# Mutating an antibody Fv against a thioesterase-like protein

The target was a fluoroacetyl-CoA-specific thioesterase-like domain-containing protein from Leptotrichiaceae: MKNILIGSILKKDMIVTENDLATIWGSGKAKVYATPCMISFMELTSTELIDQFLENDEITVGTMVNIRHLKASPVGAKITCRAEITSVNGRLINLNVDCYMNDDILIGTGTHQRCIVEKEKFENKCYNKKEI

The starting binder was an antibody Fv: VH: EVQLVESGGGLVQPGGSLRLSCAASGFTLITIYIHWVRQAPGKGLEWVASIYALVGRTSYADSVKGRFTISADTSKNTAYLQMNSLRAEDTAVYYCARNADKKGEIVYPNVFHYWGQGTLVTVSS VL: DIQMTQSPSSLSASVGDRVTITCRASQSDIHSYVAWYQQKPGKAPKLLIYSTSTLQSGVPSRFSGSRSGTDFTLTISSLQPEDFATYYCQQIYSSDSTTFGQGTKVELK

Predicted structure:
């Protein structure tokens, strides 16, 4: 694990497509940007930010998502996610995650936590091939 | 071009109040941290306060907590520093500053890439 | 408060000299980093180095930054006439606060 720099930020963009709607994600009946799609984008942005500091055998896994989805977004909206590392406690990394549309309209905000793990060891323990 | 222009400095008595402005141009300030940094005459730099206006997140140096308030008016693309209960040690040139901002690359909001020219605040009787 | 101890407070040097300025953090935190600024009289500070060792665009390659434990170093490999100025380190150790060193004035010998 390299030195993870507190306060580092990554911004990423996406365009809302029909495949990103709540009706397609199965999370609701409105034809608007799905809350789980926004959460997925927040996790992706956080993962890509942290990956810059990881060794080749390291990954992160999500341990907490605490967000509010504040505003609906239509197909064609540009969504920007901003992930910011706020603290590091051992292998636990805390982030602020914010999404806004069309460069200035806040649509979601909250916190996220990820844990650095060794990929193979983590997956092997989950599948427990020796016990089950 | 990114520009930051401070205004509102001047002479004020101890216990008085003053509001500084930081007018931003070349970018929309709502999604960028804006900071105030001060420098007393002949002294070093001191970070004072920061704001991320999109979510209303603010932070303050211990030396100014309870006396100073940072805010923004996003319709005017301007940040403010309201300074109350001023003391002689608040005498300084006040700069506003921001980080570099570039999507797809890691940036550091507490690294001050852009600075204004500063505005002088003098607190004396 | 976290303290940054910058040394020396001033130095005299000739054009062509190698100049080293050190900034020491009062606490060891592997996740903290520094930025370095140059300031000339009557001017706003100018960023030289960020994330400890990354050279800001447009800054000459004679400037470099490094870290050893709690010691952060700015090096000017061959001092130029335009490099006579005051230099500040800035420590970033949390997302919501930051601290500057006291400054180092580099003067012509």
């Amino acid at each position: 694990m390299k030195n993870i720099l507190i306060g580092s930020i990554l911004k990423k963009d996406m365009i809302v497509t029909e495949n990103d709607l709540a009706t397609i994600w199965g999370s609701g009946k409105a034809k608007v940007y799905a809350t789980p799609c926004m959460i997925s984008f927040m996790e992706l942005t956080s993962t890509e930010l942290i990956d810059q500091f990881l060794e080749n055998d390291e990954i992160t896994v999500g341990t907490m998502v605490n967000i509010r989805h504040l505003k609906a977004s239509p197909v064609g909206a540009k969504i920007t996610c901003r992930a910011e590392i706020t603290s590091v406690n051992g292998r636990l990394i805390n982030l602020n995650v914010d999404c806004y549309m069309n460069d200035d309209i806040l649509i979601g905000t909250g916190t996220h936590q990820r844990c650095i793990v060794e990929k193979e060891k983590f997956e092997n323990k989950c599948y427990n091939k020796k016990e089950i | 071009e990114v520009q930051l222009v401070e205004s509102g400095g001047g002479l004020v008595q101890p216990g008085g109040s003053l509001r500084l402005s930081c007018a931003a141009s070349g970018f929309t300030l709502i999604t960028i941290y804006i900071h105030w940094v001060r420098q007393a005459p002949g002294k070093g730099l001191e970070w004072v306060a920061s704001i991320y206006a999109l979510v209303g997140r603010t932070s303050y140096a211990d030396s100014v907590k309870g006396r100073f308030t940072i805010s923004a008016d996003t319709s005017k693309n301007t940040a403010y520093l309201q300074m109350n209960s001023l003391r002689a040690e608040d005498t300084a040139v006040y700069y506003c500053a921001r980080n570099a901002d570039k999507k797809g690359e890691i940036v550091y909001p507490n690294v001050f890439h852009y600075w204004g020219q500063g505005t002088l605040v003098t607190v004396s009787s | 408060d976290i303290q940054m101890t910058q040394s020396p407070s001033s130095l005299s040097a000739s054009v062509g000299d190698r100049v080293t300025i050190t900034c020491r953090a009062s606490q060891s935190d592997i996740h903290s980093y520094v930025a370095w600024y140059q300031q000339k009289p009557g001017k706003a500070p100018k960023l030289l180095i960020y994330s400890t060792s990354t050279l800001q665009s447009g800054v000459p390659s004679r400037f470099s930054g490094s870290r050893s434990g709690t010691d952060f170093t700015l090096t000017i490999s061959s001092l130029q006439p335009e490099d006579f100025a005051t230099y500040y380190c800035q420590q970033i150790y949390s997302s919501d606060s930051t601290t500057f060193g006291q400054g180092t004035k580099v003067e012509l010998k």

The site covered the target's N-terminal residues, the strand running on through Lys11, and a neighbouring surface including Arg82, Glu84 and Tyr100. Heavy CDR3 paired its backbone with that strand, heavy CDR1 and CDR2 lay around target Tyr100, and light CDR1 met the N-terminal loop.

Binder residues are marked heavy or light, and numbering is sequential along each chain. All structures and outcomes here were computed, not measured. Each round mutated the template, the best design so far.

Round 1. Heavy Y108M replaced a CDR3 tyrosine resting against target Leu5 and Ser8. With this mutation, predicted affinity climbed, and the variant became the template. Methionine kept both contacts, while heavy Pro109 reached target Gly7. A slimmer, flexible side chain may have let the loop settle against the strand.

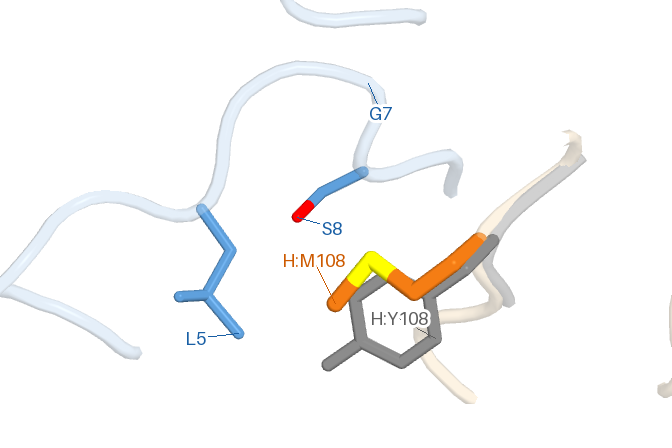
Heavy Y108M beside target Leu5, Gly7 and Ser8, with the old side chain gray, the new one orange and target residues blue. These views use one predicted model apiece and draw its polar contacts as dashes; the text follows the consensus of the predictions, so the two can differ.

Round 2. Heavy L54S/light S95A changed a CDR2 leucine touching target Tyr100 and Leu106, and a CDR3 serine touching target Thr86. There was reason to expect far weaker binding. Heavy Ser54 and Tyr52 formed hydrogen bonds to target Tyr100, but position 54 lost target Leu106, and heavy Thr31 lost its bond to target Lys11. Reduced hydrophobic packing was a plausible cause, though neither mutation was tested alone.

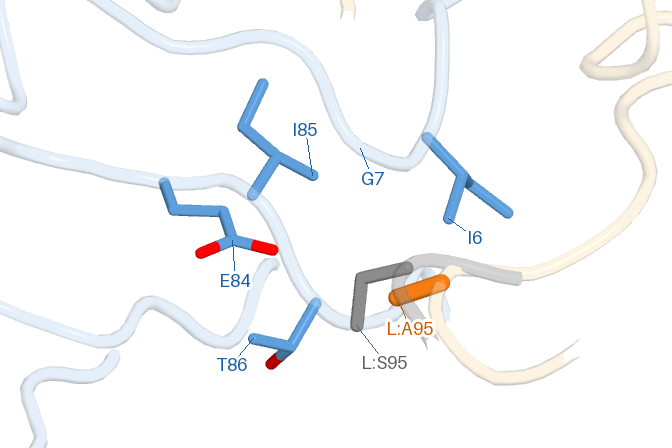
Light S95A near target Glu84 and Thr86.

Round 3. Heavy T31E replaced a CDR1 threonine that lay against target Tyr100 and hydrogen-bonded through its backbone to target Lys11. According to the structural model, binding decreased sharply. Glutamate added a salt bridge to that lysine and a hydrogen bond to the tyrosine, but approached target Asp103. Charge repulsion or the loss of threonine's compact shape may have outweighed the gains.

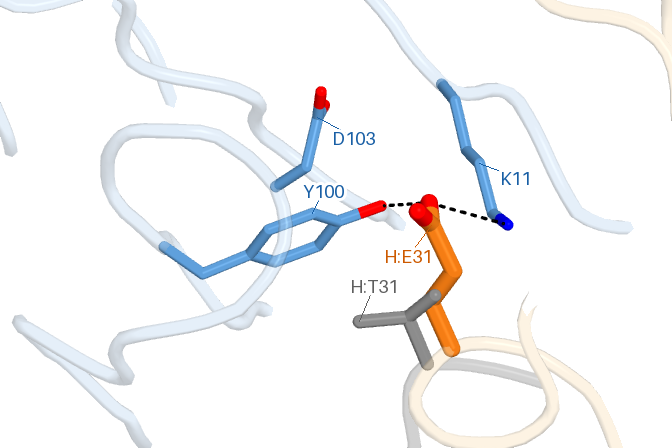
Heavy T31E with target Lys11, Tyr100 and Asp103.

Round 4. Heavy M108G/light H31L removed the methionine on target Leu5 and Ser8, along with a CDR1 histidine that bonded to the target's Ile4 backbone and touched its Ile4, Ile6 and Val88. The pair was predicted to worsen binding. Both replacements only grazed the target, and contacts shifted elsewhere. Lost packing at either position, or the missing histidine bond, could have been responsible.

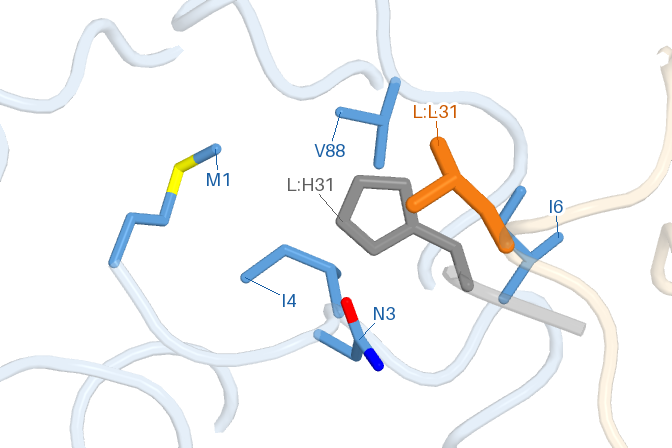
Light H31L among target Asn3, Ile4, Ile6 and Val88.

Round 5. Heavy I106F enlarged a CDR3 residue nestled among target Ser8, Leu49, Gln52 and Phe53. Modelled binding went down. Phenylalanine gained target Leu10 but lost Ser8 and Phe53, suggesting that a flat ring fitted this patch less well than a branched aliphatic chain.

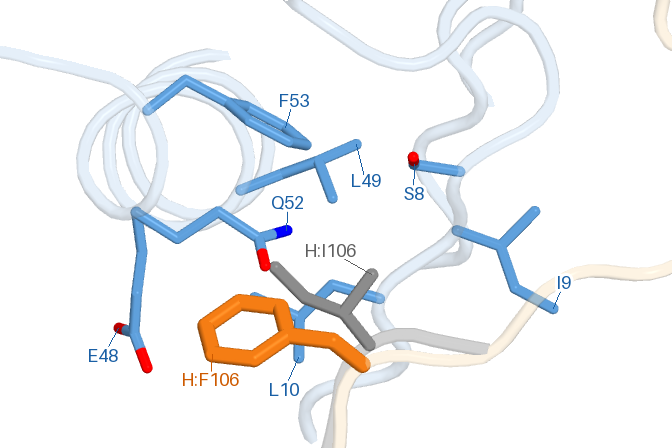
Heavy I106F with target Ser8, Leu10, Leu49, Gln52 and Phe53.

Round 6. Heavy K103I/light I92L changed both CDR3 loops. The lysine lay along target Lys11 and formed a salt bridge with target Asp13, while the isoleucine just brushed target Ile6. The pair made predicted binding stronger and joined the template. Heavy Ile103 packed against target Lys11, Lys12 and Asp13, and light Leu92 had no lasting contact. Among other shifts, light Ser95 gained a hydrogen bond to target Glu84. Removing a positive charge beside the target's lysines may have helped, but the mutations' effects could not be separated.

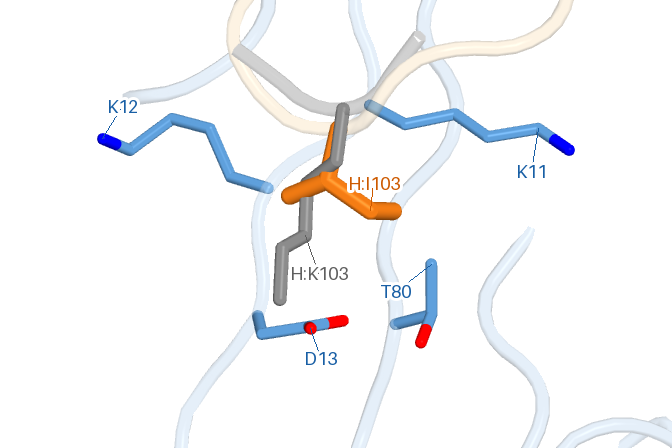
Heavy K103I beside target Lys11, Lys12 and Asp13.

Round 7. Heavy T28D altered a CDR1 residue that skimmed target Asp103 and Asp104. With aspartate there, computed affinity fell. The new residue held no stable contact, perhaps because the acidic loop repelled it.

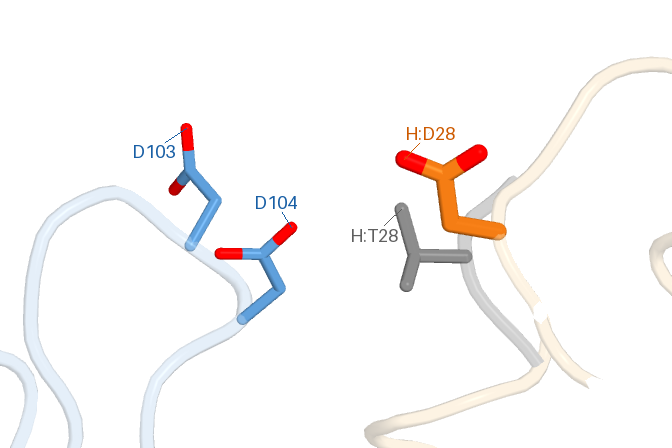
Heavy T28D near target Asp103 and Asp104.

Round 8. Light S95N replaced the serine now bonded to target Glu84. Binding was expected to be neither stronger nor weaker, so the template kept serine. Asparagine preserved that bond and added one to the target's Gly7 backbone, which may merely have replaced a bond to water.

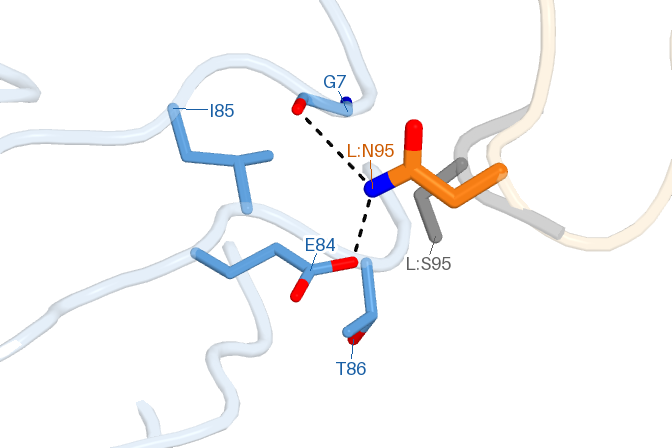
Light S95N with target Gly7 and Glu84.

Round 9. Heavy D101Y/light S51I exchanged a CDR3 aspartate, salt-bridged to target Lys11, and a CDR2 serine that scarcely reached target Leu5. In the model, the pair decreased binding. The tyrosine lay against target Ile9 and Lys11, and the isoleucine against target Leu5. This packing may not have repaid the lost salt bridge, although either mutation could have been at fault.

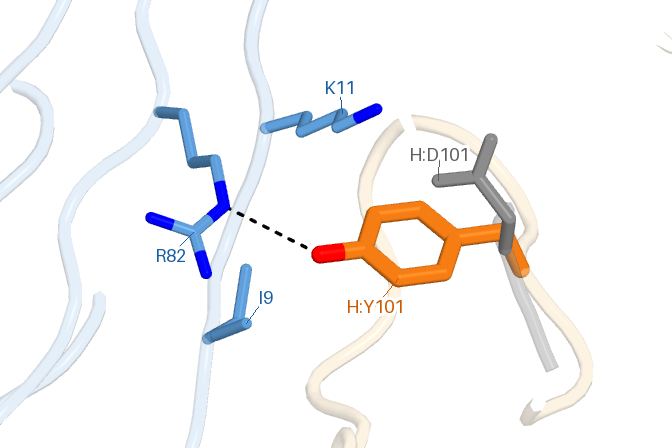
Heavy D101Y with target Ile9, Lys11 and Arg82.

Round 10. Light I30R changed a CDR1 residue whose backbone bonded to target Asn3. It left predicted binding about the same and was not kept. Arginine added hydrogen bonds to the target's Asn3 and Met1 backbone, possibly worth little at an exposed chain end.

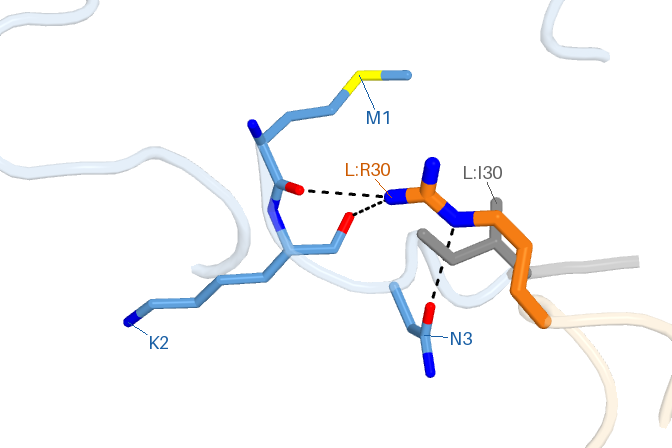
Light I30R beside target Met1, Lys2 and Asn3.

Round 11. Light Y93G removed a CDR3 ring in glancing contact with target Ile6. Computed binding stayed put, as did the template. Glycine remained similarly marginal, and light Ser95 lost its bond to target Glu84, suggesting that neither the ring nor that bond contributed much.

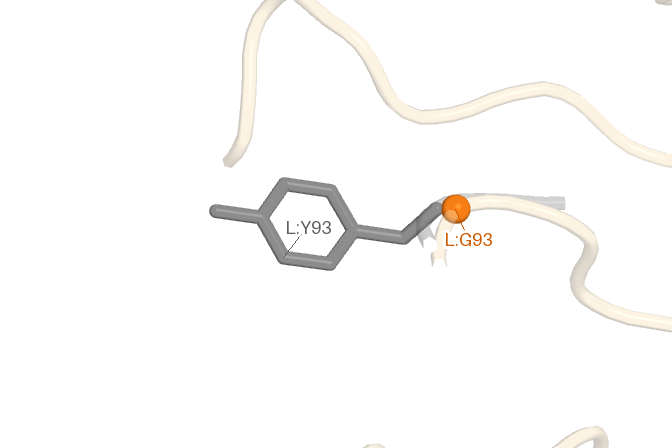
Light Y93G, with no target residue close enough to draw.

Round 12. Heavy Y52W enlarged a CDR2 aromatic lying against target Arg82. It made modelled binding weaker. The tryptophan and heavy Val55 reached target Asp98, and heavy Arg57 formed a salt bridge with it, but heavy Tyr33 lost its hydrogen bond to target Glu84. The bigger ring may have disturbed a more useful arrangement.

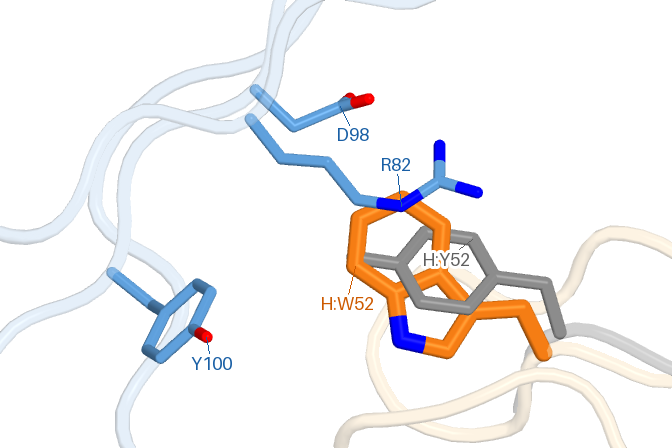
Heavy Y52W with target Arg82, Asp98 and Tyr100.

Round 13. Heavy T31K revisited the threonine contacting target Lys11 and Tyr100. With lysine there, predicted affinity dropped steeply. It kept those contacts and gained a salt bridge and hydrogen bond with target Asp103, while heavy Ile30 lost target Asp104. Both charges had now fared badly, pointing to side-chain size or shape.

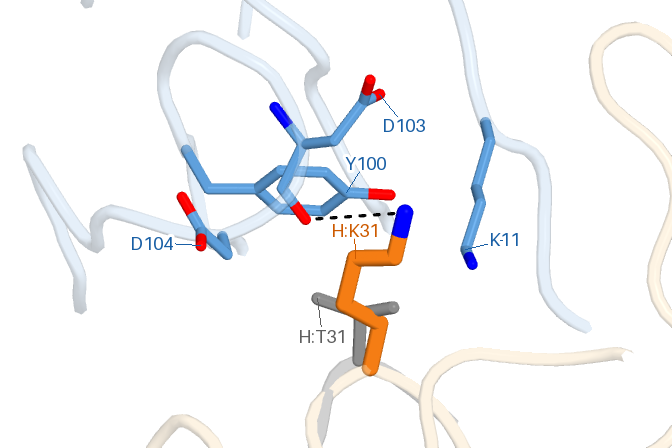
Heavy T31K among target Lys11, Tyr100, Asp103 and Asp104.

Round 14. Heavy G104N/E105L changed a CDR3 glycine paired backbone to backbone with target Lys11, and a glutamate that lightly touched target Ile9 and Leu10. There was reason to expect little change in binding, and neither mutation was kept. Asparagine retained the pairing and bonded to target Lys12, while leucine stayed peripheral. The backbone probably mattered more here than the side chains.

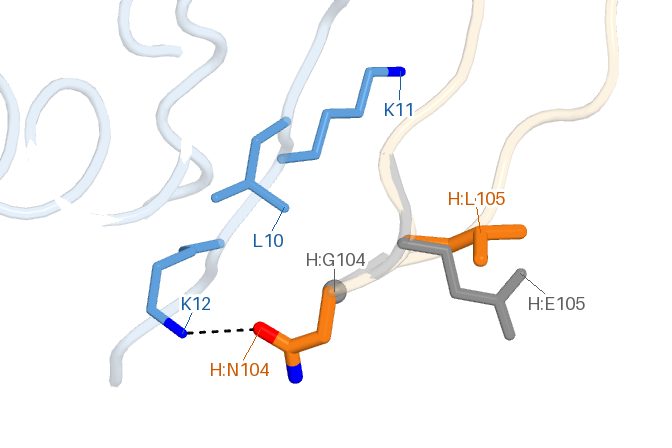
Heavy G104N/E105L beside target Leu10, Lys11 and Lys12.

Round 15. Heavy T31S trimmed a methyl group from the threonine next to target Lys11 and Tyr100. According to the model, binding decreased. Serine made the same contacts, so these did not explain the loss. Threonine's branch may have improved the fit or steadied the loop.

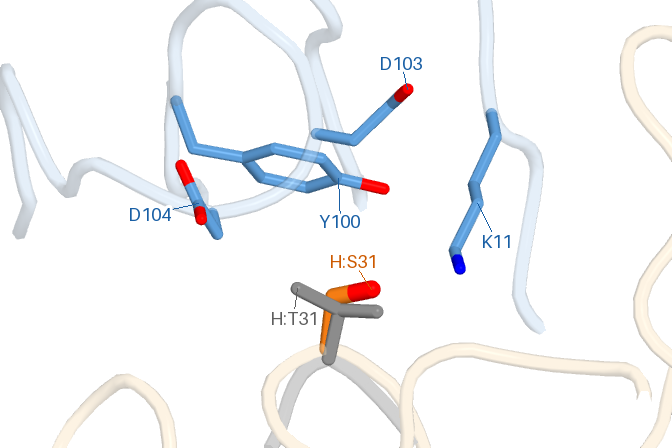
Heavy T31S with target Lys11 and Tyr100.

Round 16. Heavy P109A replaced a CDR3 proline resting on target Ile9. It improved predicted binding and entered the template. Alanine touched target Gly7 and Ile9 and paired backbone to backbone with that glycine, while light Tyr33 regained a bond to the target's Ile6 backbone. Unlike proline, alanine has a backbone NH to donate, which likely extended the strand pairing.

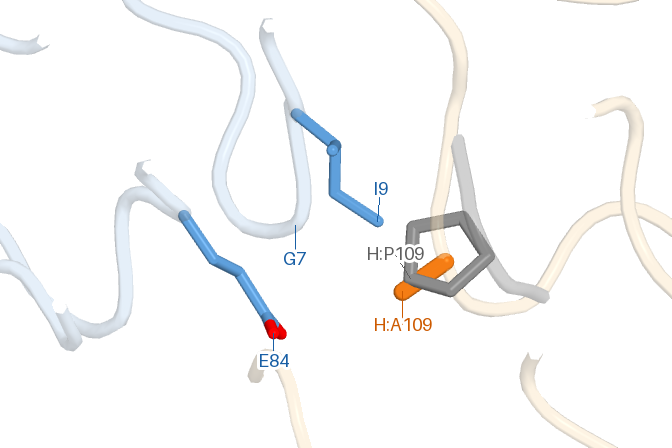
Heavy P109A with target Gly7, Ile9 and Glu84.

The best design carried heavy K103I/Y108M/P109A and light I92L, and was predicted to bind far better than the start: VH: EVQLVESGGGLVQPGGSLRLSCAASGFTLITIYIHWVRQAPGKGLEWVASIYALVGRTSYADSVKGRFTISADTSKNTAYLQMNSLRAEDTAVYYCARNADKIGEIVMANVFHYWGQGTLVTVSS VL: DIQMTQSPSSLSASVGDRVTITCRASQSDIHSYVAWYQQKPGKAPKLLIYSTSTLQSGVPSRFSGSRSGTDFTLTISSLQPEDFATYYCQQLYSSDSTTFGQGTKVELK

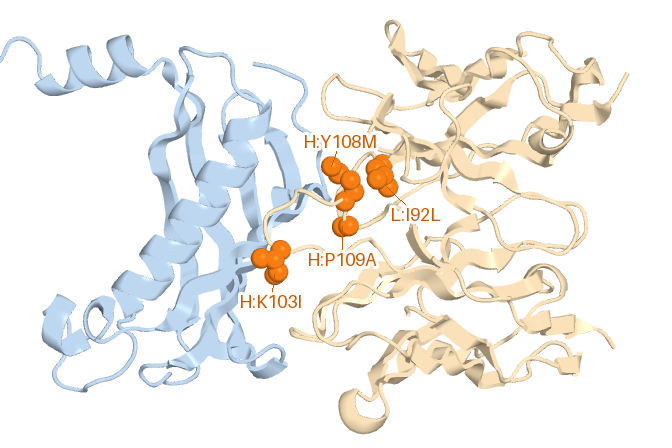
The final complex, with the target pale blue, the binder pale orange and side chains that differ from the start as orange spheres.

The predictions favored a heavy CDR3 that ran along the target's strand, with the backbones of heavy 104, 107 and 109 bonded to target Lys11, Ile9 and Gly7, respectively. Its preferred side chains were isoleucine at 106, methionine at 108 and alanine at 109. Isoleucine at heavy 103, aspartate at heavy 101, leucine at heavy 54 and histidine at light 31 also looked useful, though the evidence came only from paired mutations. Threonine beat every alternative tried at heavy 31.

The predictions argued against long charged residues at heavy 31, an acid at heavy 28, bulkier rings at heavy 52 or 106, and proline at heavy 109. Extra side-chain hydrogen bonds around the rim brought little, and the modelled interface seemed to depend more on close fit and backbone pairing.